Substitutions in a minibinder against a CENP-V/GFA domain-containing protein

The target is a CENP-V/GFA domain-containing protein, with the sequence: MKGQCLCGKTHFEAEILNSDVHVCHCTMCRIHTSGVIMTLDIVPKSLNFTANSALKIYDSSEWGERGFCSECGTSLFWRMKNNEYCNVNVFALDLPETDLHLDSEIYIDHKPEFYAFKNHTKQMTEAEVLQLFNENE

The starting minibinder is: QRLKGPLTPAELRLVDETLAAMEQGGGGARFFMAMLRLASDEEMERAHRELRAVRARVRGDPSLSPAQKKARLRREMRAVKRRALDRLKARNQ

Folding the sequences together gives this model.
């Protein structure tokens, strides 16, 4: 699967896990995108930049980093630094929309009240996300 | 709720890599991703319920020291997570 930024200076390839679209409502994601980020998960370590002269990586937290195009500002990916997880901006991918499905909304307890999707989605609060993530708490 | 069909080869690799990571004392992020992406609502709810039950039982056991509680939680939560992943793979039966 191929993708690119808005201006075309940053190109990548990735193997998508499936066509399920995921949303994160956390404050960092909302600030970064000025809205609702919509992503596809990729097979870990399958992200390969084929044109990267404008690619910037922002060290956004202890465990995660965000990639974007420095020329046009397109948000491209979020990944864990340990390479266990990566997602990509669904709209940067060169794929038809025919099989895309809005599947999940995480950090739903952080979502502002003024909007909502009408879709039926799998939803998790921050606590529920952490319950799956944590190994001994 | 959309029914989840058999896992694709890429999805099976994700599950198998998650199982392998858990055997080596990690894999929490991989388990989160595997469940978020692959589990039905029912499978997800079951996993949350079973993890909460383990936490309540172990944390509430006055016979265990703090170190014993930590070790017991790690072992029992890993067992719950393994069973959840095995149920996902069973969809390919």
């Amino acid at each position: 699967m191929k993708g690119q930024c808005l201006c075309g200076k940053t190109h990548f390839e990735a193997e998508i896990l499936n066509s399920d679209v995921h949303v994160c409502h956390c404050t960092m994601c909302r600030i970064h995108t000025s809205g609702v980020i919509m992503t596809l998960d990729i097979v870990p370590k399958s992200l390969n930049f084929t044109a990267n002269s404008a690619l910037k990586i922002y060290d956004s937290s202890e465990w995660g980093e965000r990639g974007f195009c420095s020329e046009c500002g397109t948000s491209l990916f979020w990944r864990m630094k340990n390479n266990e997880y990566c997602n990509v901006n669904v709209f940067a991918l060169d794929l038809p929309e025919t099989d895309l499905h809005l599947d999940s909304e995480i950090y739903i307890d952080h979502k502002p009240e003024f909007y909502a999707f009408k879709n039926h989605t799998k939803q998790m609060t921050e606590a529920e996300v952490l319950q799956l993530f944590n190994e001994n708490e | 709720q959309r029914l989840k069909g058999p896992l694709t080869p890429a999805e099976l690799r994700l599950v198998d890599e998650t199982l392998a990571a858990m055997e080596q004392g990690g894999g929490g992020a991989r388990f989160f991703m595997a469940m978020l992406r692959l589990a039905s609502d029912e499978e997800m709810e079951r996993a949350h319920r079973e993890l909460r039950a383990v936490r309540a039982r172990v944390r509430g056991d006055p016979s265990l020291s703090p170190a014993q509680k930590k070790a017991r939680l790690r072992r029992e939560m890993r067992a719950v997570k393994r069973r959840a992943l095995d149920r996902l793979k069973a969809r390919n039966q």

All structures and binding outcomes here are predictions, with no measured affinities behind them.

The first mutant is E11Q, in the binder's first helix, where Glu11 rests against target Leu17 and hydrogen-bonds to Asn18. The substitution is expected to help and becomes the baseline. Gln11 holds no steady contact, while binder Leu73 and Met77 gain packing against target Glu137 and Asn136, respectively, and binder Arg2 loses its salt bridges. Shedding a negative charge may suit this acidic target, but the local contacts do not explain the gain.

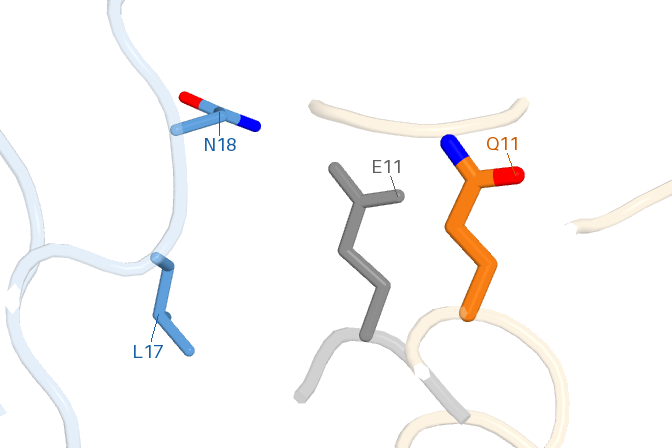
E11Q beside target Leu17 and Asn18, with the old side chain gray, the new one orange and target residues blue. Throughout, dashed lines are the polar contacts of just the one model drawn; the discussion ignores those that don't recur across predictions.

D41E lengthens a binder aspartate in the third helix that only grazes target Lys122. The prediction is essentially unchanged, and the baseline stays. The glutamate reaches target His120 and hydrogen-bonds to it, apparently too modest an addition to matter here.

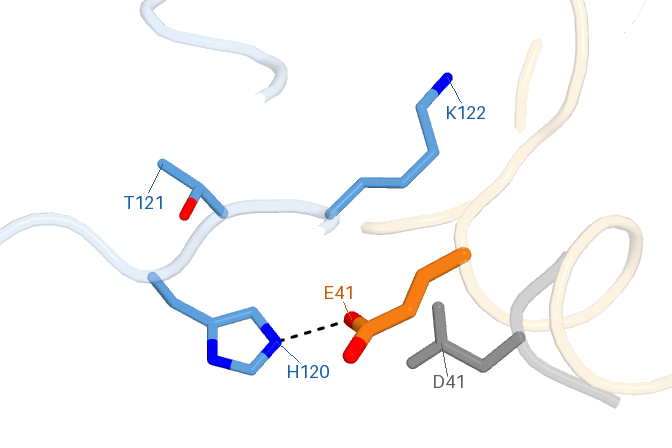
D41E with target His120, Thr121 and Lys122.

Further along that helix, R55N replaces an arginine that lies against target Gln131 and Glu137 and hydrogen-bonds to their backbones. This is expected to hurt badly. Asn55 only brushes Glu137, and binder Arg59 loses its bond to that residue too. Asparagine is probably too short to bridge the target's C-terminal helix and its acidic tail.

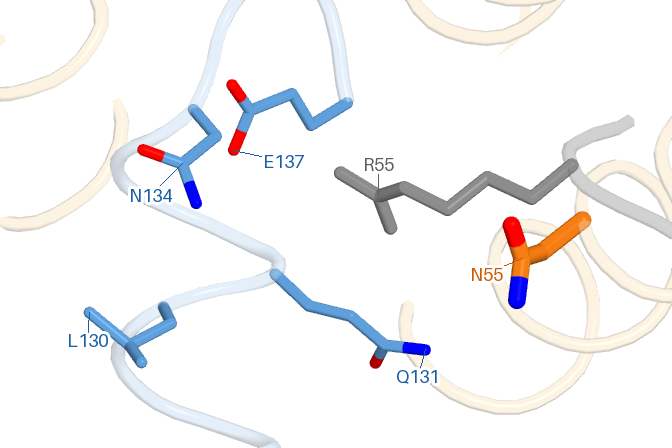
R55N with target Leu130, Gln131, Asn134 and Glu137.

M77E sits in the fourth helix, where the methionine leans on target Glu135 and Asn136. It too is expected to hurt a great deal. Glu77 hydrogen-bonds to Asn136, but binder Lys70 and Leu73 let go of that residue. A carboxylate so near the tail's glutamates is likely repelled.

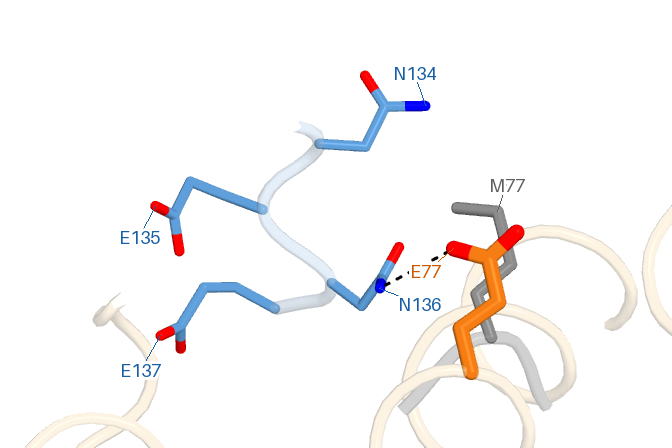
M77E beside the target's tail, Asn134 through Glu137.

R37K alters a second-helix arginine that touches target Leu17 and forms a salt bridge with target Asp41. The swap is expected to hurt. Lysine keeps the salt bridge and adds a hydrogen bond to target His22, but gives up Leu17, and binder Arg55 loses its hydrogen bonds. Positive charge alone does not seem to satisfy this site.

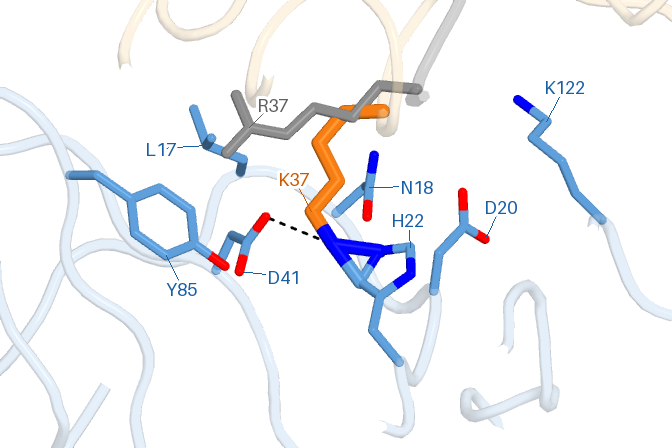
R37K among target Leu17, Asn18, His22, Asp41 and Tyr85.

Next door, L36I changes a leucine that sits against target His22 while its backbone bonds to Lys122. This is also expected to hurt. Isoleucine retains the backbone bond but trades His22 for target Ser104 and Met124, suggesting that where the side chain branches matters.

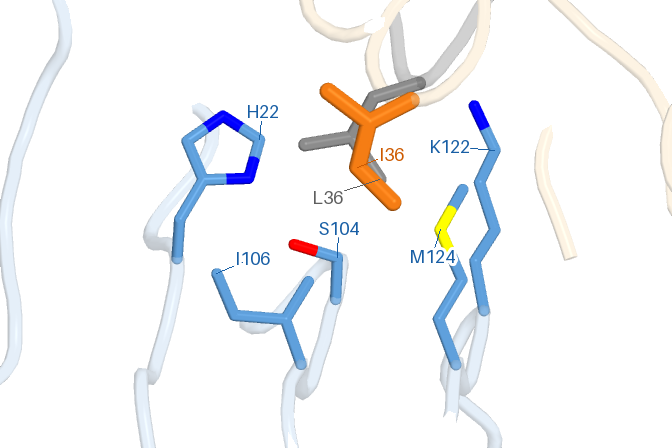
L36I with target His22, Ser104, Ile106, Lys122 and Met124.

G26Y puts a ring on the loop leading into the second helix, where the glycine makes only glancing contact with target Glu135. The mutant is expected to hurt severely. Tyr26 merely skims target Glu84 and Glu135, and binder Phe32 loses its packing with target Phe133. The loop may need glycine's small size or backbone freedom to seat the helix.

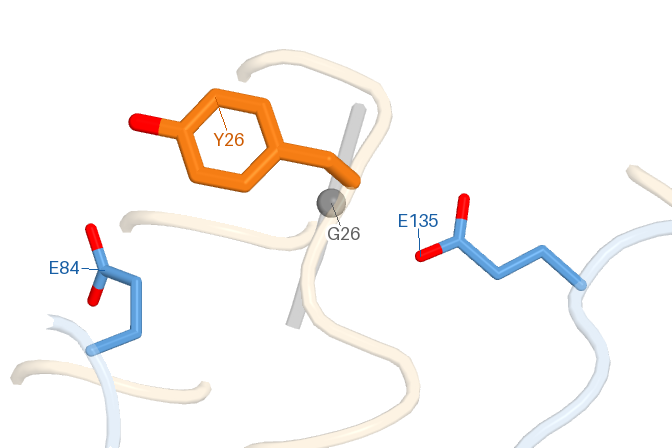
G26Y near target Glu84 and Glu135.

L73A trims a fourth-helix leucine lying against target Asn136 and Glu137. The smaller residue is expected to hurt. Alanine makes no lasting contact, and binder Arg55 and Arg59 lose their hydrogen bonds to the Glu137 backbone, so the leucine probably helps position the tail.

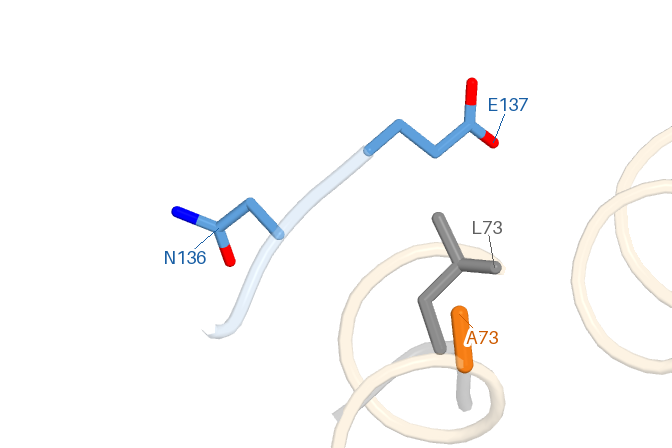
L73A beside target Asn136 and Glu137.

L36M/D41R/K81F changes the leucine against target His22, the aspartate near target Lys122, and a fourth-helix lysine that hydrogen-bonds to the backbones of target Leu132 and Asn134. Together they are expected to hurt. The binder settles differently, with Met36 against target Met124, Arg41 along His120 to Lys122, and Phe81 on Leu132. Binder Gly27 and Gly28 lose their backbone bonds to target Glu135. This mutant cannot tell us which substitution is responsible.

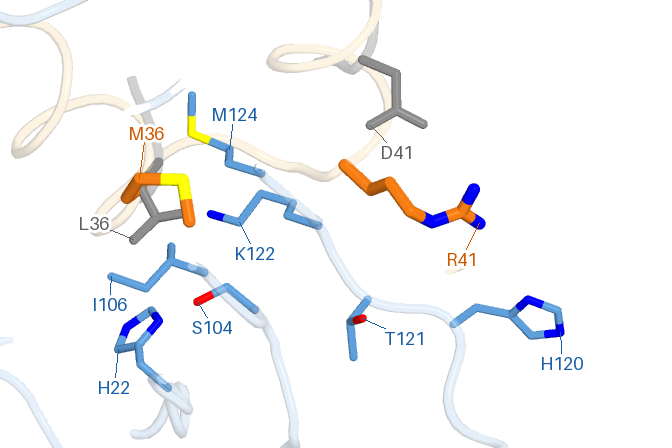
L36M and D41R with target His22, His120, Thr121, Lys122 and Met124.

R55F returns to the arginine spanning target Gln131 and Glu137. Phenylalanine is expected to hurt greatly, and the complex can no longer be modelled with confidence, so there are no new contacts to read. Like asparagine, it presumably cannot replace a long, positively charged hydrogen-bond donor.

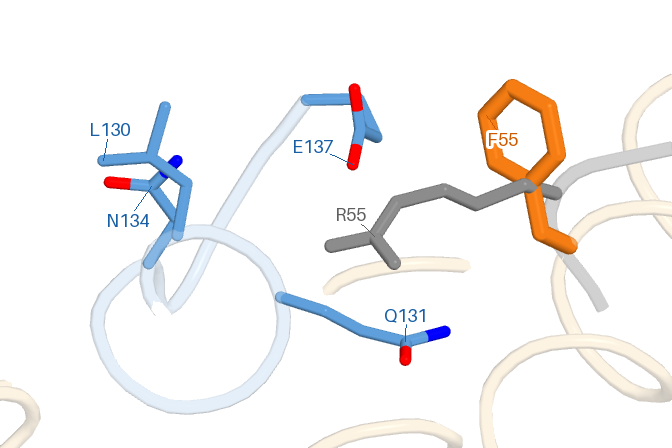
R55F with target Leu130, Gln131, Asn134 and Glu137.

L36Q/R52Q/L73D replaces the leucine at target His22, a third-helix arginine just within reach of target Gln131, and the leucine at target Asn136 and Glu137. The combination is expected to hurt heavily, and again no reliable binding arrangement emerges. Making these packing leucines polar, one of them acidic beside an acidic tail, is a plausible cause, though the effects cannot be separated.

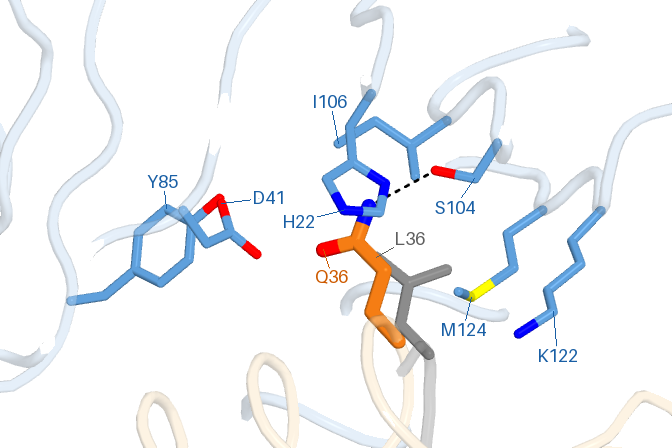
L36Q with target His22, Ser104, Ile106, Lys122 and Met124.

L36M now appears alone, again replacing the leucine against target His22. It is expected to hurt badly. Methionine keeps the backbone bond to Lys122 but, like isoleucine, leaves His22 for Met124, and binder Arg55 loses target Gln131. The site seems to want leucine's particular shape. The contacts do not explain why the earlier triple containing this substitution suffers less.

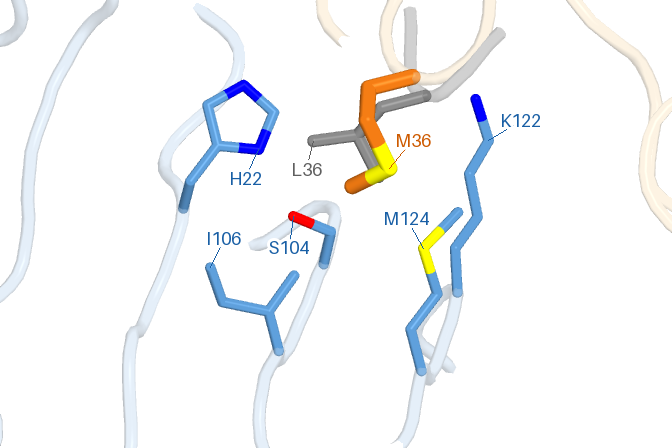
L36M with target His22, Ser104, Ile106, Lys122 and Met124.

A29P/R37G/H48R alters a second-helix alanine touching target Met80 and Phe133, the arginine paired with target Asp41, and a third-helix histidine against target Glu128, Gln131 and Leu132. The mutant is expected to make little difference and is not kept. Pro29 adds contact with target Glu84, the Gly37 backbone bonds to target Asn18, and Arg48 forms a salt bridge with Glu128, while binder Leu51, Lys70 and Leu73 lose contacts. Gains and losses may cancel, but in this company Arg37 appears dispensable.

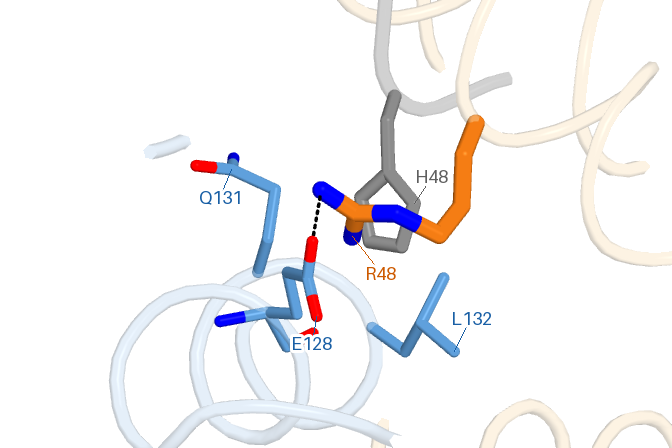
H48R with target Glu128, Gln131 and Leu132.

R37N again replaces the arginine that touches target Leu17 and pairs with target Asp41. It is expected to help greatly and becomes the baseline, together with E11Q. Asn37 stays against Leu17 and Asp41, hydrogen-bonds to His22 and Asp41, and bonds through its backbone to Asn18. The first helix also engages, with binder Gln11 and Leu14 meeting target Leu17 and binder Arg13 pairing with target Glu15, although binder Arg55 releases Gln131. A compact amide probably fits this polar site better than arginine or lysine, while offering side-chain bonds that glycine cannot.

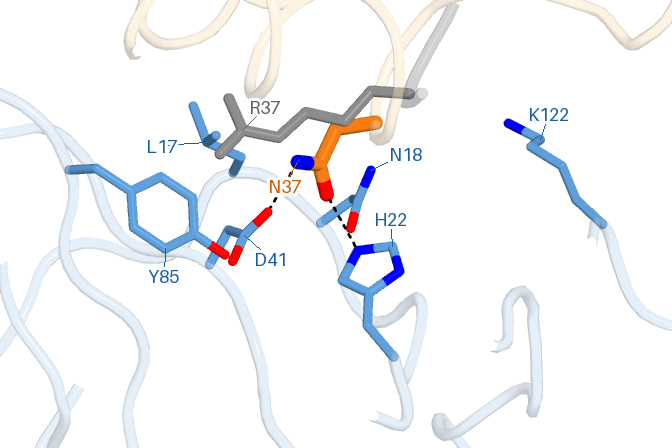
R37N among target Leu17, Asn18, His22, Asp41 and Tyr85.

A10V/D41E/M77R changes a first-helix alanine at the fringe of target Glu15, Leu17 and Val43, the aspartate near target Lys122, and the methionine, which now rests on target Glu137. The set is expected to help, and all three substitutions join the baseline. Val10 remains peripheral, binder Glu41 hydrogen-bonds to target His120 and lies against Lys122, and Arg77 bonds to the backbones of target Gln131 and Asn134 while still touching Glu137. Binder Arg55 loses its bond to Glu137, so Arg77 may be taking over its role. That would fit the poor showing of glutamate at 77, but no mutant isolates the arginine.

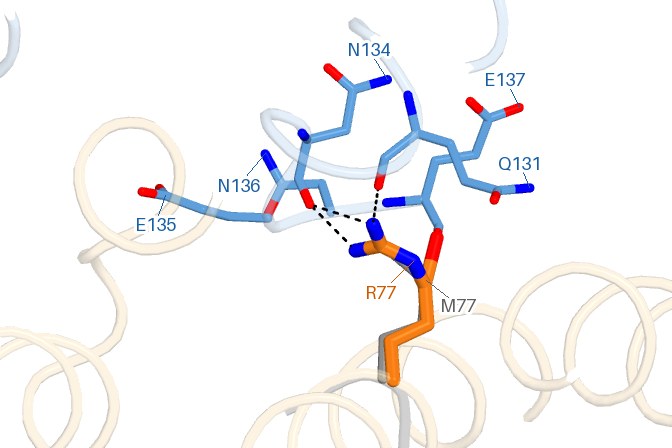
M77R with target Gln131 and Asn134 through Glu137.

R30Y replaces a second-helix arginine that touches target Pro44, forms a salt bridge with Glu84 and sits close to the like charge of Lys45. No real change is expected, and the baseline stands. Tyrosine still covers Pro44 and Glu84, and losing the attraction may be offset by losing the repulsion.

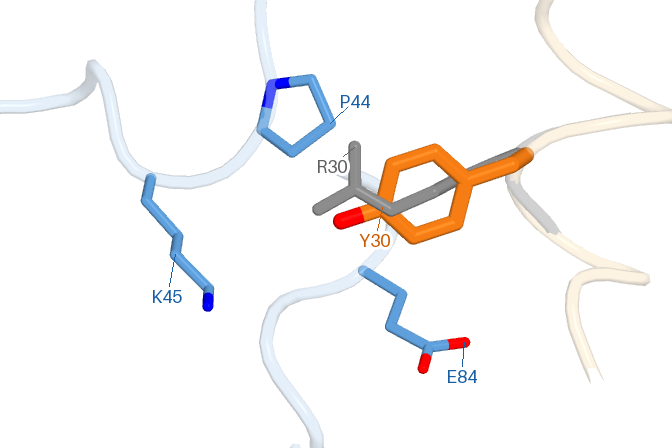
R30Y with target Pro44, Lys45 and Glu84.

Q1E changes the binder's N-terminal residue, which hardly reaches target His120. It is expected neither to help nor to hurt, and is not adopted. Glu1 has no persistent partner, as one might expect of a loose chain end.

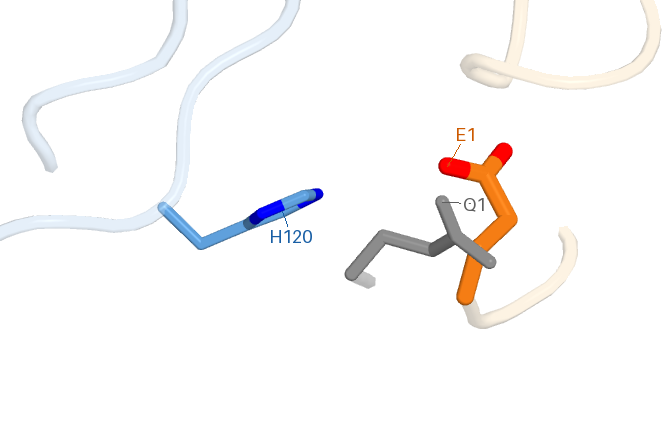
Q1E near target His120.

L51I swaps a third-helix leucine lying against target Gln131. The prediction stays about level, so leucine remains. Isoleucine makes the same contact, suggesting that this site is less particular about shape than position 36.

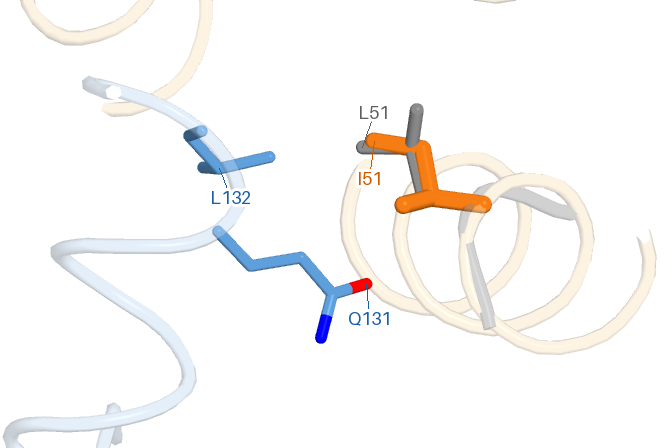
L51I with target Gln131 and Leu132.

K81N shortens the lysine that hydrogen-bonds to the backbones of target Leu132 and Asn134. This is expected to leave binding much the same, and the baseline is retained. Asn81 makes no stable contact, binder Gly27 and Gly28 lose their bonds to target Glu135, and binder Arg77 loses its bond to target Gln131. The contacts do not explain why these losses cost so little.

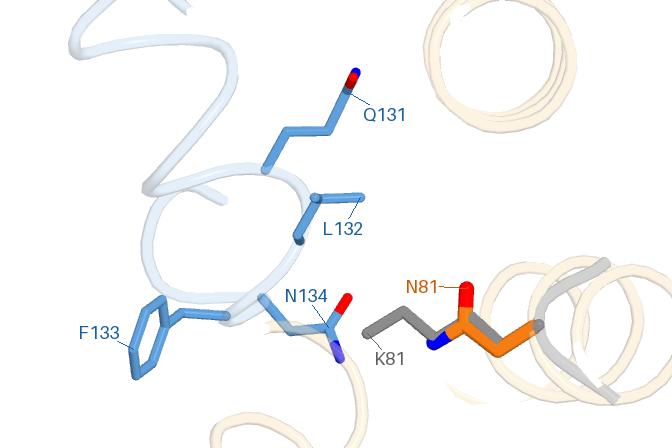
K81N with target Gln131 through Asn134.

The best design is therefore A10V/E11Q/R37N/D41E/M77R, with a confidently modelled interface and predicted binding far better than at the start. Its sequence is: QRLKGPLTPVQLRLVDETLAAMEQGGGGARFFMAMLNLASEEEMERAHRELRAVRARVRGDPSLSPAQKKARLRRERRAVKRRALDRLKARNQ

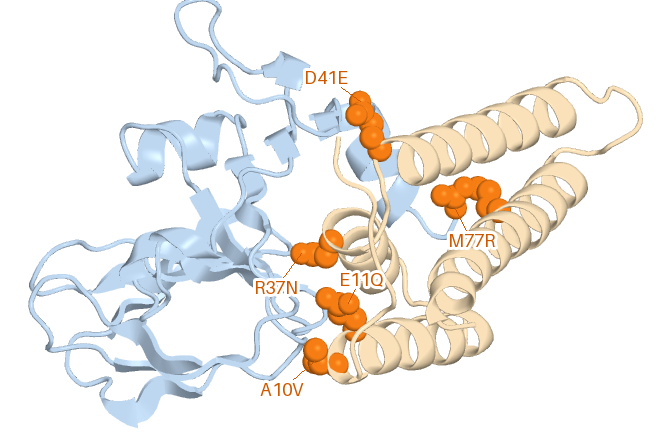
The final complex, with the target pale blue, the binder pale orange and the side chains that differ from the start as orange spheres.

For this target, the predictions favor an interface centered on the binder's second helix. Ala29, Phe31, Phe32 and Met33 provide its hydrophobic face, with Phe32 among target Tyr85, Ile106, Met124, Val129, Leu132 and Phe133, although none of these binder residues was varied alone. The clearest preferences are leucine at 36, against target His22, and a short polar asparagine at 37, bonding to target His22 and Asp41. Isoleucine or methionine at 36, lysine at 37 and a bulky replacement for Gly26 are all disfavored.

Around the target's C-terminal helix and acidic tail, the predictions favor long basic side chains that can hydrogen-bond to backbone, and disfavor an acid at 77. Arg55 and Leu73 matter in the earlier baseline, though neither holds a steady contact in the final model, where Arg77 and Lys81 bond to this region. Neutral glutamine is preferred to glutamate at 11, while Val10, Glu41 and Arg77 are supported only as a set. Positions 1, 30, 51 and 81 tolerate the substitutions tried, so the modelled interface appears to depend more on a close fit at 36 and 37 and on suitable partners for the tail.